# An antibody Fv against an iron-sulfur cluster assembly protein

The binder covers a surface of this gammaproteobacterial protein where acidic helices, a short strand and adjoining loops surround exposed hydrophobic side chains. All structures and outcomes here are a model's predictions, and none is a laboratory measurement.

Target: MATVTEELVMETLNGIKDPELDHSLVELGLIREIDIDDDRVHVEVQLTTPHCPFAALIERNIREALMALDGVNQVTINRPCLGDA

Starting Fv: VH: DVQLQESGPSLVKPSQTLSLTCSVTGDSLIRGYISWIRKFPGNRLEYMGYVYFSGDTYYNPSLKSRISITRDTSKNQYYLDLNSVTTEDTATYYCANNILEYWGQGTLVTVSA VL: DIVLTQSPATLSVTPGNSVSLSCRASQSVKILLHWYQQKSHESPRLLIKFASQLESGIPSRFSGSGSGTDFTLSINSVETEDFGMYFCQQADKKPYTFGGGTKLEIK

The two are predicted to dock like this:
């Protein structure tokens, strides 16, 4: 199996922008955790939108980009909205 | 836990190059973007630029060709070089991560003949 | 460059009272406005990110509001450890810029 690295995941996520703010998820500090277990990638994302209208789009963009990586067979995403606090 | 710490000379002569090191410990996400910020006498803060994990950089146009920000990922060290300094470059220099969530302790650099 | 104007420049307060600090941007920065505290001989400390989100570990007496050009940092029931400088910073348009600061001092 191909080996996915945290560096590759982070580089991939840096290519994804928050659609409202138009800055990368990595630059904004929205990626809070990356866990890699063999071919499985878990990402924790802290969204900035108060009522999460973009949550599904951002999640889809993350999932599609990470699933396209060699060696990734499963992606899980945890995404608490700001309003949850 | 995240720690950033600036190091380098505290005194630099005009026309020389100011060179500083930021040493970082902690999660790789903290080291994605590393920025340099300086605080002038009189409490004015200036964002100088960043280096991204890949080596890509951004520099404040006010610093143009005088500034270089680089890194050595094997040492988790990030470097600021500021060429041709004048007394106007006297400031406390900080490194910080991403959205400036964590800051180093700062190092005062005085530019004096 | 986006100019951030903070007011007042100095604010004297008796501990236990509440205060509000203003930051106004010369053009919209959406919610990409962050607030920092800097006490004497310390580094800046992030208090509020994205205009209103309280940073982990910051006391709940701190809160932020606003979007676009007008932003407010509020401190409910000021404590003696709260005095120092407060800066706003925009992260929407490069170069990122800081406000001139508000000095919070004990009356």
């Amino acid at each position: 199996m191909a080996t996915v690295t945290e560096e590759l995941v982070m580089e991939t996520l840096n290519g994804i922008k928050d659609p409202e703010l138009d800055h990368s998820l990595v630059e904004l500090g929205l990626i809070r955790e990356i866990d890699i277990d063999d071919d499985r990638v878990h990402v924790e994302v802290q969204l900035t939108t108060p009522h999460c209208p973009f949550a599904a789009l951002i999640e889809r963009n993350i999932r599609e980009a990470l699933m396209a990586l060699d060696g990734v067979n499963q992606v899980t995403i945890n995404r608490p909205c700001l309003g949850d606090a | 836990d995240v720690q950033l710490q600036e190091s380098g000379p505290s005194l630099v002569k005009p026309s020389q190059t100011l060179s500083l090191t930021c040493s970082v410990t902690g999660d790789s996400l903290i080291r994605g973007y590393i920025s340099w910020i300086r605080k002038f006498p009189g409490n004015r803060l200036e964002y100088m630029g960043y280096v991204y994990f890949s080596g890509d950089t951004y520099y404040n146009p006010s610093l143009k060709s005088r500034i270089s920000i680089t890194r050595d990922t094997s040492k988790n060290q990030y470097y600021l070089d500021l060429n041709s300094v004048t007394t106007e470059d006297t400031a406390t220099y900080y490194c910080a991560n991403n959205i400036l969530e964590y800051w180093g302790q700062g190092t005062l650099v005085t530019v004096s003949a | 460059d986006i100019v951030l104007t903070q007011s007042p420049a100095t604010l004297s307060v008796t501990p236990g009272n509440s205060v509000s600090l203003s930051c106004r941007a010369s053009q919209s920065v959406k919610i990409l406005l962050h607030w920092y505290q800097q006490k004497s001989h310390e580094s800046p400390r992030l208090l509020i990110k994205f205009a209103s989100q309280l940073e982990s570990g910051i006391p709940s007496r701190f809160s932020g509001s606003g979007s676009g050009t007008d932003f407010t940092l509020s401190i409910n029931s000021v404590e003696t450890e709260d005095f120092g400088m407060y800066f706003c910073q925009q992260a929407d348009k490069k170069p990122y810029t800081f406000g001139g600061g508000t000095k919070l001092e004990i009356k």

The prefixes H: and L: mark the binder's heavy and light chains, and target residues have none. Numbering is sequential along each chain, without an antibody scheme. Initially, the heavy chain lies over M10, N14, V26 and the I31–I34 stretch, while the light chain meets L21, H23 and T48. Both reach E27 and L28. Each step is compared with the reference, the best design so far.

## The center and rim near E27 and L21

Step 1 introduces H:Y33->E and L:K30->L, and predicted affinity falls sharply. In the reference, H:Y33 in CDR-H1 hydrogen-bonds to N14 and rests against V26 and E27, while L:K30 in CDR-L1 bonds to the L21 backbone. The variant cannot be placed reliably. Plausibly, glutamate is repelled by E27, and leucine cannot replace the lysine's bond.

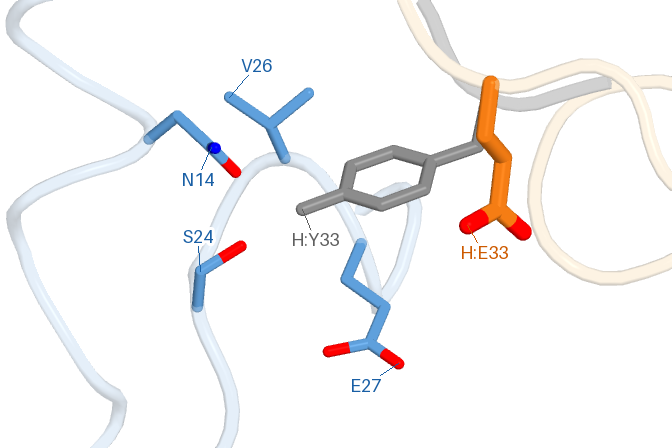
H:Y33->E near N14, V26 and E27, overlaid on the earlier pose, with the old side chain gray, the new one orange and target residues blue. Throughout, dashed lines are the polar contacts of just the one model drawn; the description keeps to bonds found in a majority of the models.

Step 2, L:A91->L with L:Y96->I in CDR-L3, ranks level with the reference and is not kept. Position L:91 still only grazes H23. Hydrogen bonds from L:Y96 to E27 and H:Y33 to N14 disappear, perhaps offset by new H:R31 packing on M10 and E33.

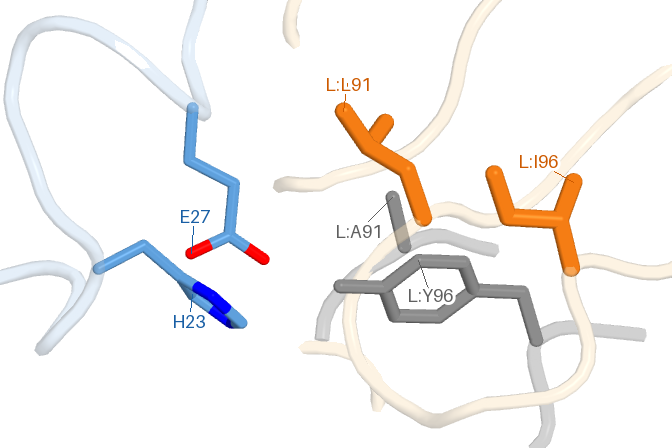
L:Y96->I and L:A91->L beside H23 and E27.

Step 3 pairs H:G32->A with H:Y33->F and ranks better, becoming the reference. Alanine's methyl group rests on M10, which glycine hardly reached. Phenylalanine gives up the N14 bond but keeps V26 and E27, and H:N98 gains a bond to the V26 backbone. Closer nonpolar packing may explain the gain, though neither mutation is tested alone.

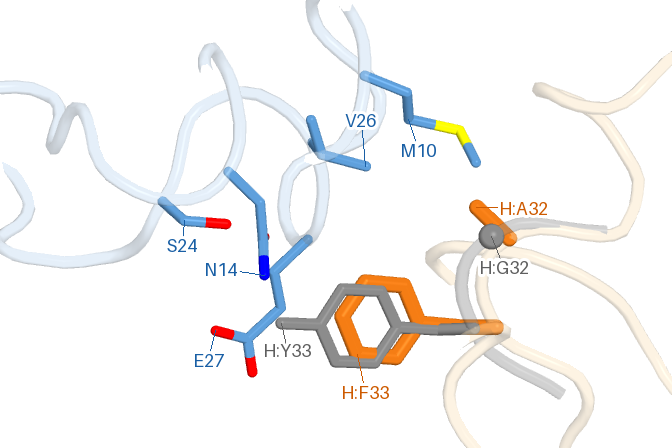
H:Y33->F and H:G32->A with M10, N14, V26 and E27.

With H:F33->H and L:K30->F, step 4 scores far below the reference. The smaller, more polar histidine has no stable hold on V26 or E27. L:F30 lies against E20 and L21 but cannot donate the lysine's hydrogen bond, and L:K94 loses a salt bridge to E27.

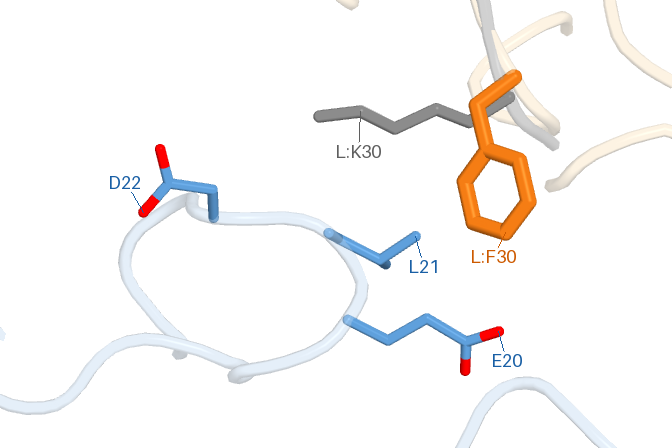
L:K30->F beside E20, L21 and D22.

Step 5 combines H:F33->Y, L:D92->P and L:Y96->S, and is expected to reduce affinity. Tyrosine recovers the N14 bond, but proline retains only the backbone bond to H23, and serine leaves E27. The L:K30 bond also shifts from L21 to E20. The light-chain losses may outweigh the recovered bond.

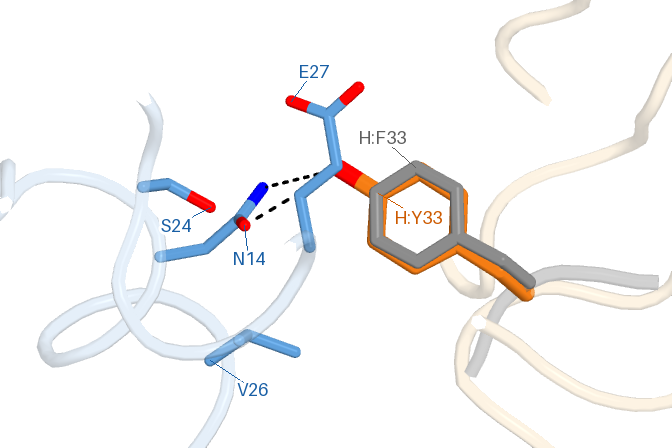
H:F33->Y among N14, V26 and E27.

## The strand edge and the L28 patch

Step 6 makes H:L29->M, L:F50->Q and L:D92->H, and ranks far worse. In CDR-H1, methionine gains M10 but releases R32 and E33. In CDR-L2, glutamine exchanges aromatic packing on L28 and L30 for a bond to the L28 backbone, probably a poor trade on a hydrophobic patch. Histidine preserves the H23 bonds, but L:K30 and L:Y96 lose theirs to L21 and E27.

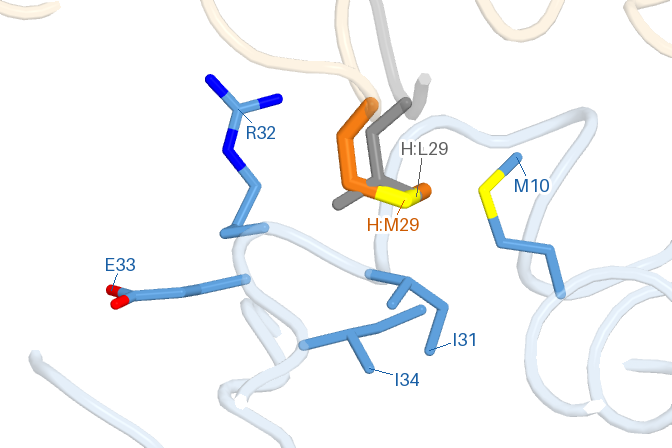
H:L29->M near M10 and I31–I34.

Predicted affinity falls in step 7, which tests H:I99->F and H:E101->D in CDR-H3. Phenylalanine covers L28 as isoleucine did, without adding partners. Aspartate keeps the charge but seems too short to maintain glutamate's salt bridge to R32.

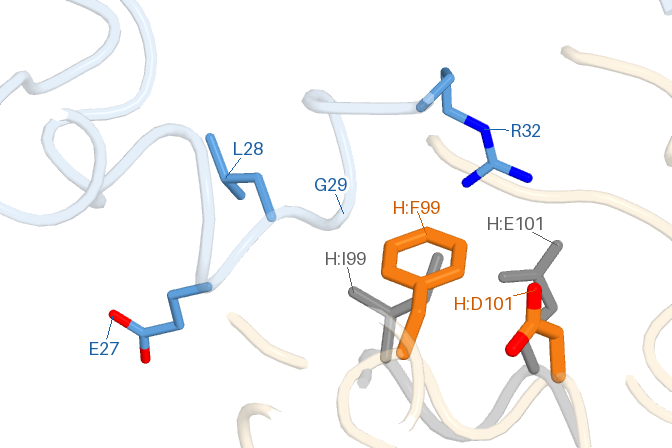
H:I99->F and H:E101->D near L28 and R32.

Step 8, H:L29->F with H:F33->Y, scores about the same and is set aside. The ring at H:29 trades I31 for E6, and tyrosine regains the N14 bond. Against this, the H:N98 bond to V26 and the L:K94 salt bridge are lost, so the changes may cancel.

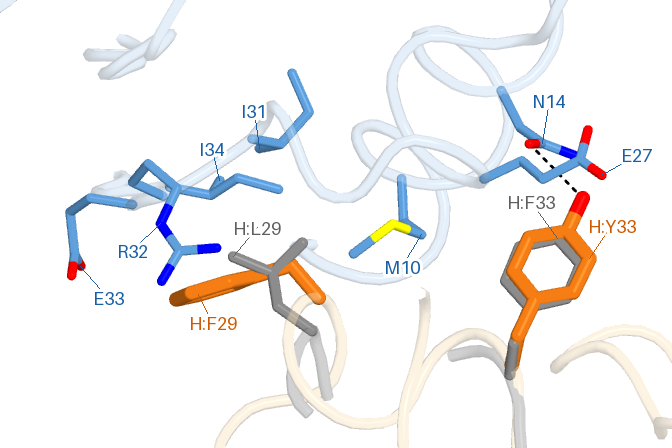
H:L29->F and H:F33->Y with N14, E27 and I31–I34.

The smaller side chains of step 9, L:I31->V and L:A91->G, leave predicted affinity essentially unchanged and are not retained. Valine largely withdraws from L21, and glycine, like alanine, only brushes H23. Neither position appears decisive here.

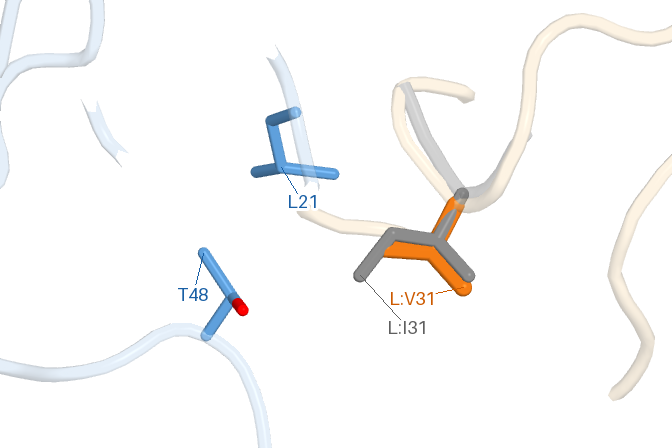
L:I31->V near L21 and T48.

Step 10 brings together H:L29->I, H:I99->N and L:Q53->S, and is expected to enhance affinity. All three enter the reference. Isoleucine trades R32 for M10 and V26 while keeping I31, E33 and I34, so its branched shape appears to suit this hydrophobic cluster. H:N99 still touches L28 and adds hydrogen bonds to the E27 and L28 backbones. L:S53 keeps glutamine's bond to the T48 backbone but drops the one to L47. The individual contributions remain unresolved.

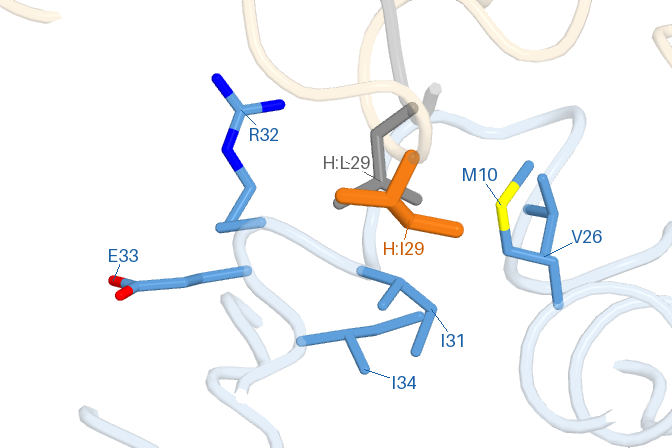
H:L29->I among M10, V26 and I31–I34.

## The M10 helix and the T48 flank

Step 11, H:I29->S with H:F53->L, scores below the reference. Serine bonds to the R32 and E33 backbones but abandons V26 and I31. In CDR-H2, leucine keeps E7 and M10 but loses E11. The polar bonds apparently do not repay the reduced packing.

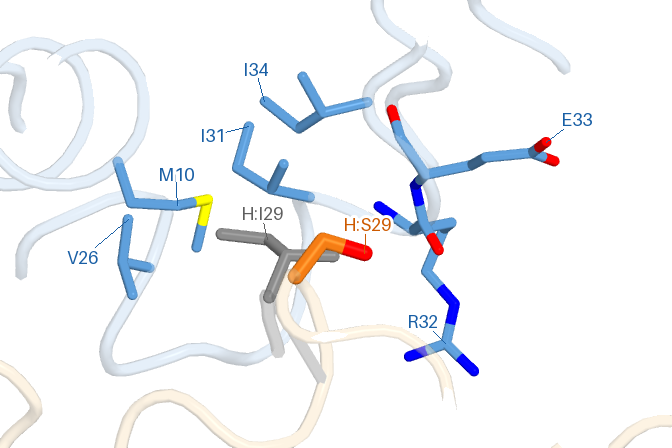
H:I29->S near V26 and I31–I34.

In step 12, L:I31->Y, L:F50->N and L:L54->H together rank worse. Tyrosine extends to P50 and bonds to H51, while the previously detached L:54 just reaches L82 and G83. Asparagine bonds to T48 but vacates L21, L28 and L30, a likely cost. L:K30 also loses its L21 bond.

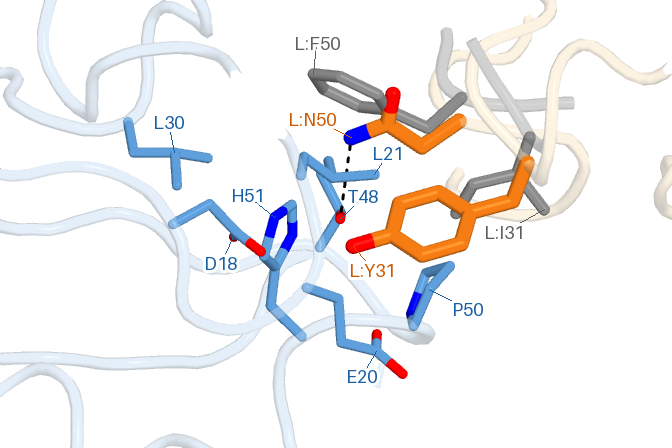
L:F50->N and L:I31->Y near L21, L30, T48, P50 and H51.

Step 13 applies H:Y52->D, H:F53->L and L:D92->K, and predicted affinity drops steeply. Aspartate loses tyrosine's packing on E11 and N14 and its N14 bond, and may be repelled by the acidic helix. Leucine shifts from E7 toward N14, and lysine holds H23 only by a backbone bond. H:I29 also loses V26 and I34, and L:K30 switches its bond to E20.

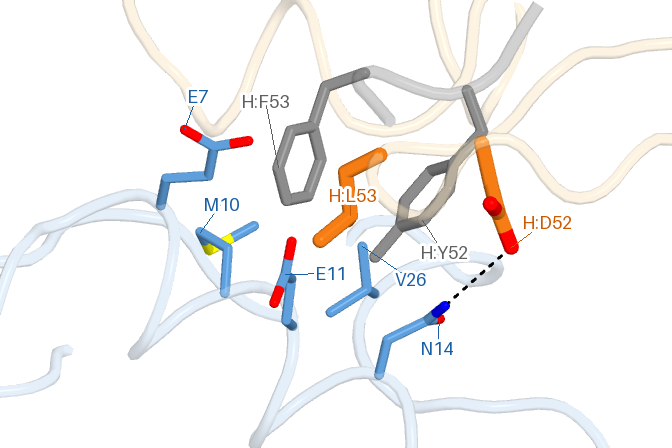
H:F53->L and H:Y52->D along E7, M10, E11 and N14.

Step 14, H:F33->Y with L:S53->Q, ranks alongside the reference, which stays. Tyrosine now bonds to the E27 backbone and leaves V26. Glutamine replaces serine's T48 bond with packing on T48 and L82. Both positions seem to tolerate either residue.

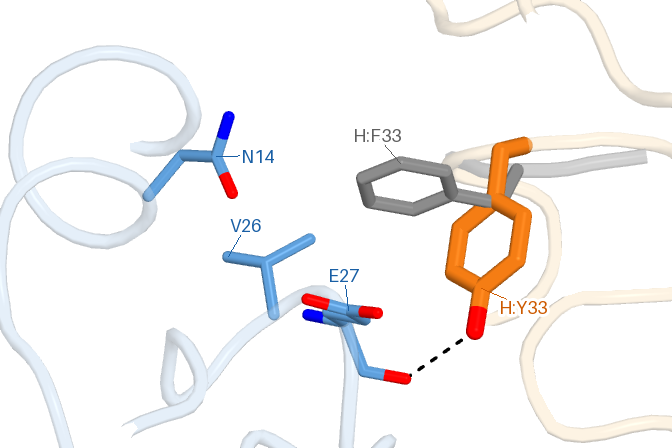
H:F33->Y beside N14, V26 and E27.

Step 15 tests H:A32->P, L:L54->G and L:A91->S, and predicted affinity declines. Proline sits closer to M10 and V26 than alanine did, but H:I29 loses V26 and I31, and H:S28 loses a bond to E6. The light-chain positions remain detached or marginal, so the rigid proline may be distorting CDR-H1.

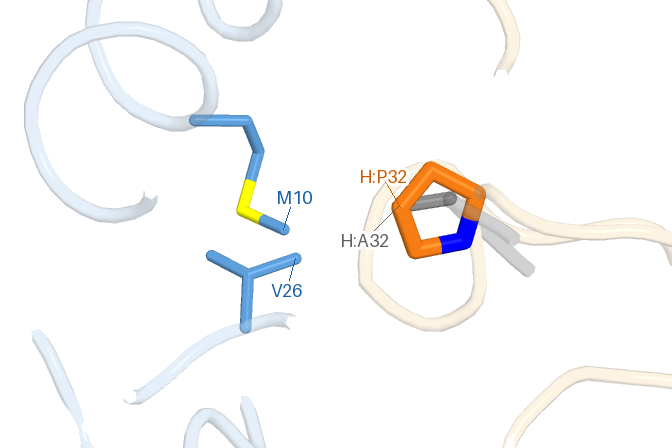
H:A32->P against M10 and V26.

## Residues facing R32, N14 and E27

Step 16, with L:K49->N, L:S52->D and L:Y96->D, is predicted to be neutral and is not adopted. Asparagine removes a framework positive charge near R32, and L:D52 comes just within reach of P50. L:D96 lacks tyrosine's E27 bond. Any relief from repulsion may be offset by that loss.

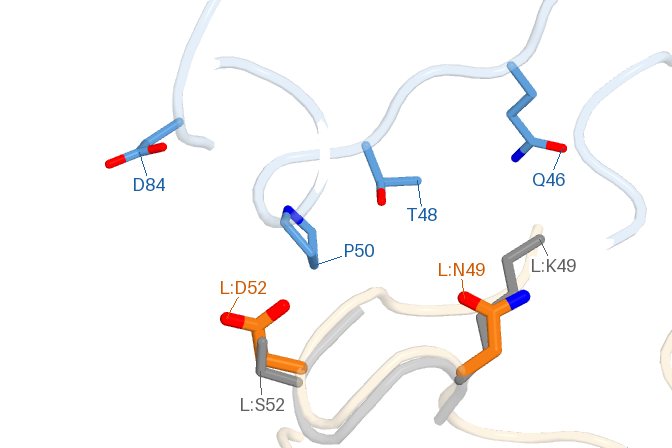
L:K49->N and L:S52->D near Q46, T48 and P50.

Step 17 introduces H:Y52->T and L:K94->Y, scores above the reference and replaces it. Threonine gives up E11 and N14, while neighboring H:F53 picks up N14. In CDR-L3, the lysine's salt bridge to E27 becomes a tyrosine hydrogen bond with ring packing, as L:Y96 releases that glutamate. This rearrangement may help, but the contacts alone do not clearly explain the gain.

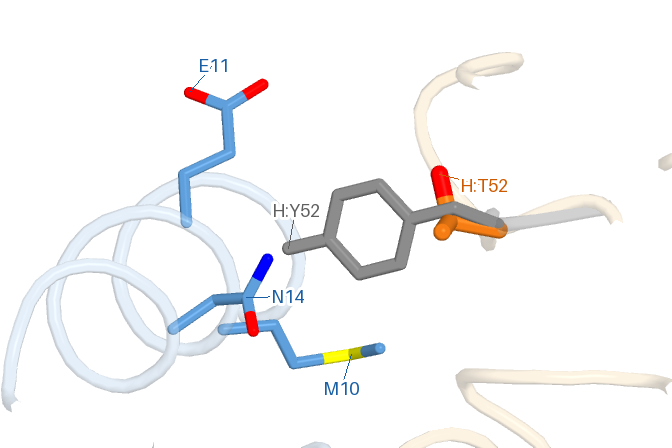
H:Y52->T near M10, E11 and N14.

Step 18 combines H:I29->L, L:L32->M and L:Y96->N, and ranks worse. Leucine trades V26 for R32, and H:N99 loses its backbone bond to E27. Methionine in CDR-L1 extends from L21 to H23 and L28, while L:96 goes from a faint E27 contact to none. The result fits a preference for isoleucine at H:29 without isolating it.

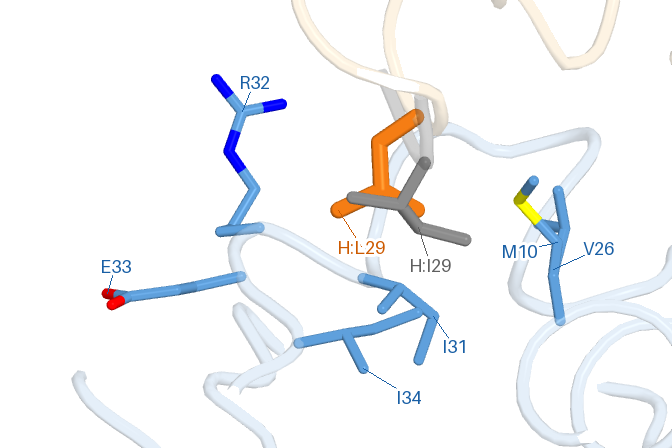
H:I29->L among M10, V26 and I31–I34.

## The whole interface

The best design is that of step 17, which ranks far above the start and has a confidently predicted interface. It carries H:L29->I, H:G32->A, H:Y33->F, H:Y52->T, H:I99->N, L:Q53->S and L:K94->Y.

Final Fv: VH: DVQLQESGPSLVKPSQTLSLTCSVTGDSIIRAFISWIRKFPGNRLEYMGYVTFSGDTYYNPSLKSRISITRDTSKNQYYLDLNSVTTEDTATYYCANNNLEYWGQGTLVTVSA VL: DIVLTQSPATLSVTPGNSVSLSCRASQSVKILLHWYQQKSHESPRLLIKFASSLESGIPSRFSGSGSGTDFTLSINSVETEDFGMYFCQQADKYPYTFGGGTKLEIK

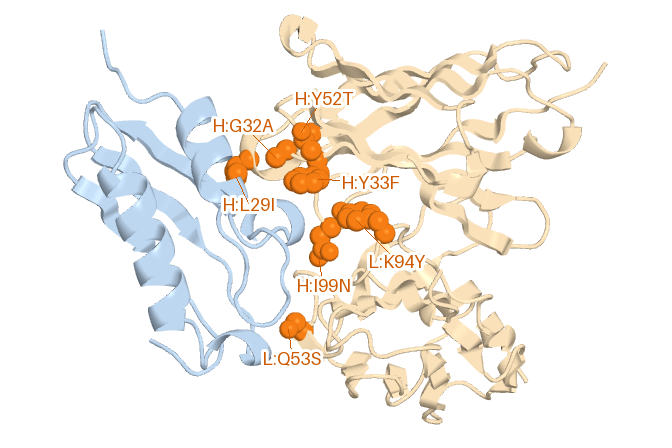
The final complex, with the target pale blue, the binder pale orange and side chains that differ from the start as orange spheres.

Because mutations come in groups, each preference is an inference. The predictions favor hydrophobic cover: isoleucine at H:29 among M10, V26, I31 and I34, phenylalanine or tyrosine at H:33 over E27, and phenylalanines at H:53 on the M10 helix and L:50 on L21, L28 and L30.

Around this core, they favor hydrogen bonds to the target backbone from H:N98, H:N99 and L:K30, a glutamate at H:101 long enough to reach R32, and a tyrosine at L:94 against E27. Positions L:91 and L:96 appear more permissive.

The predictions argue against acidic residues at H:33 or H:52, serine at H:29, polar replacements for L:F50 and proline at H:32. Extra hydrogen bonds do not appear to compensate for uncovering this target's hydrophobic patches.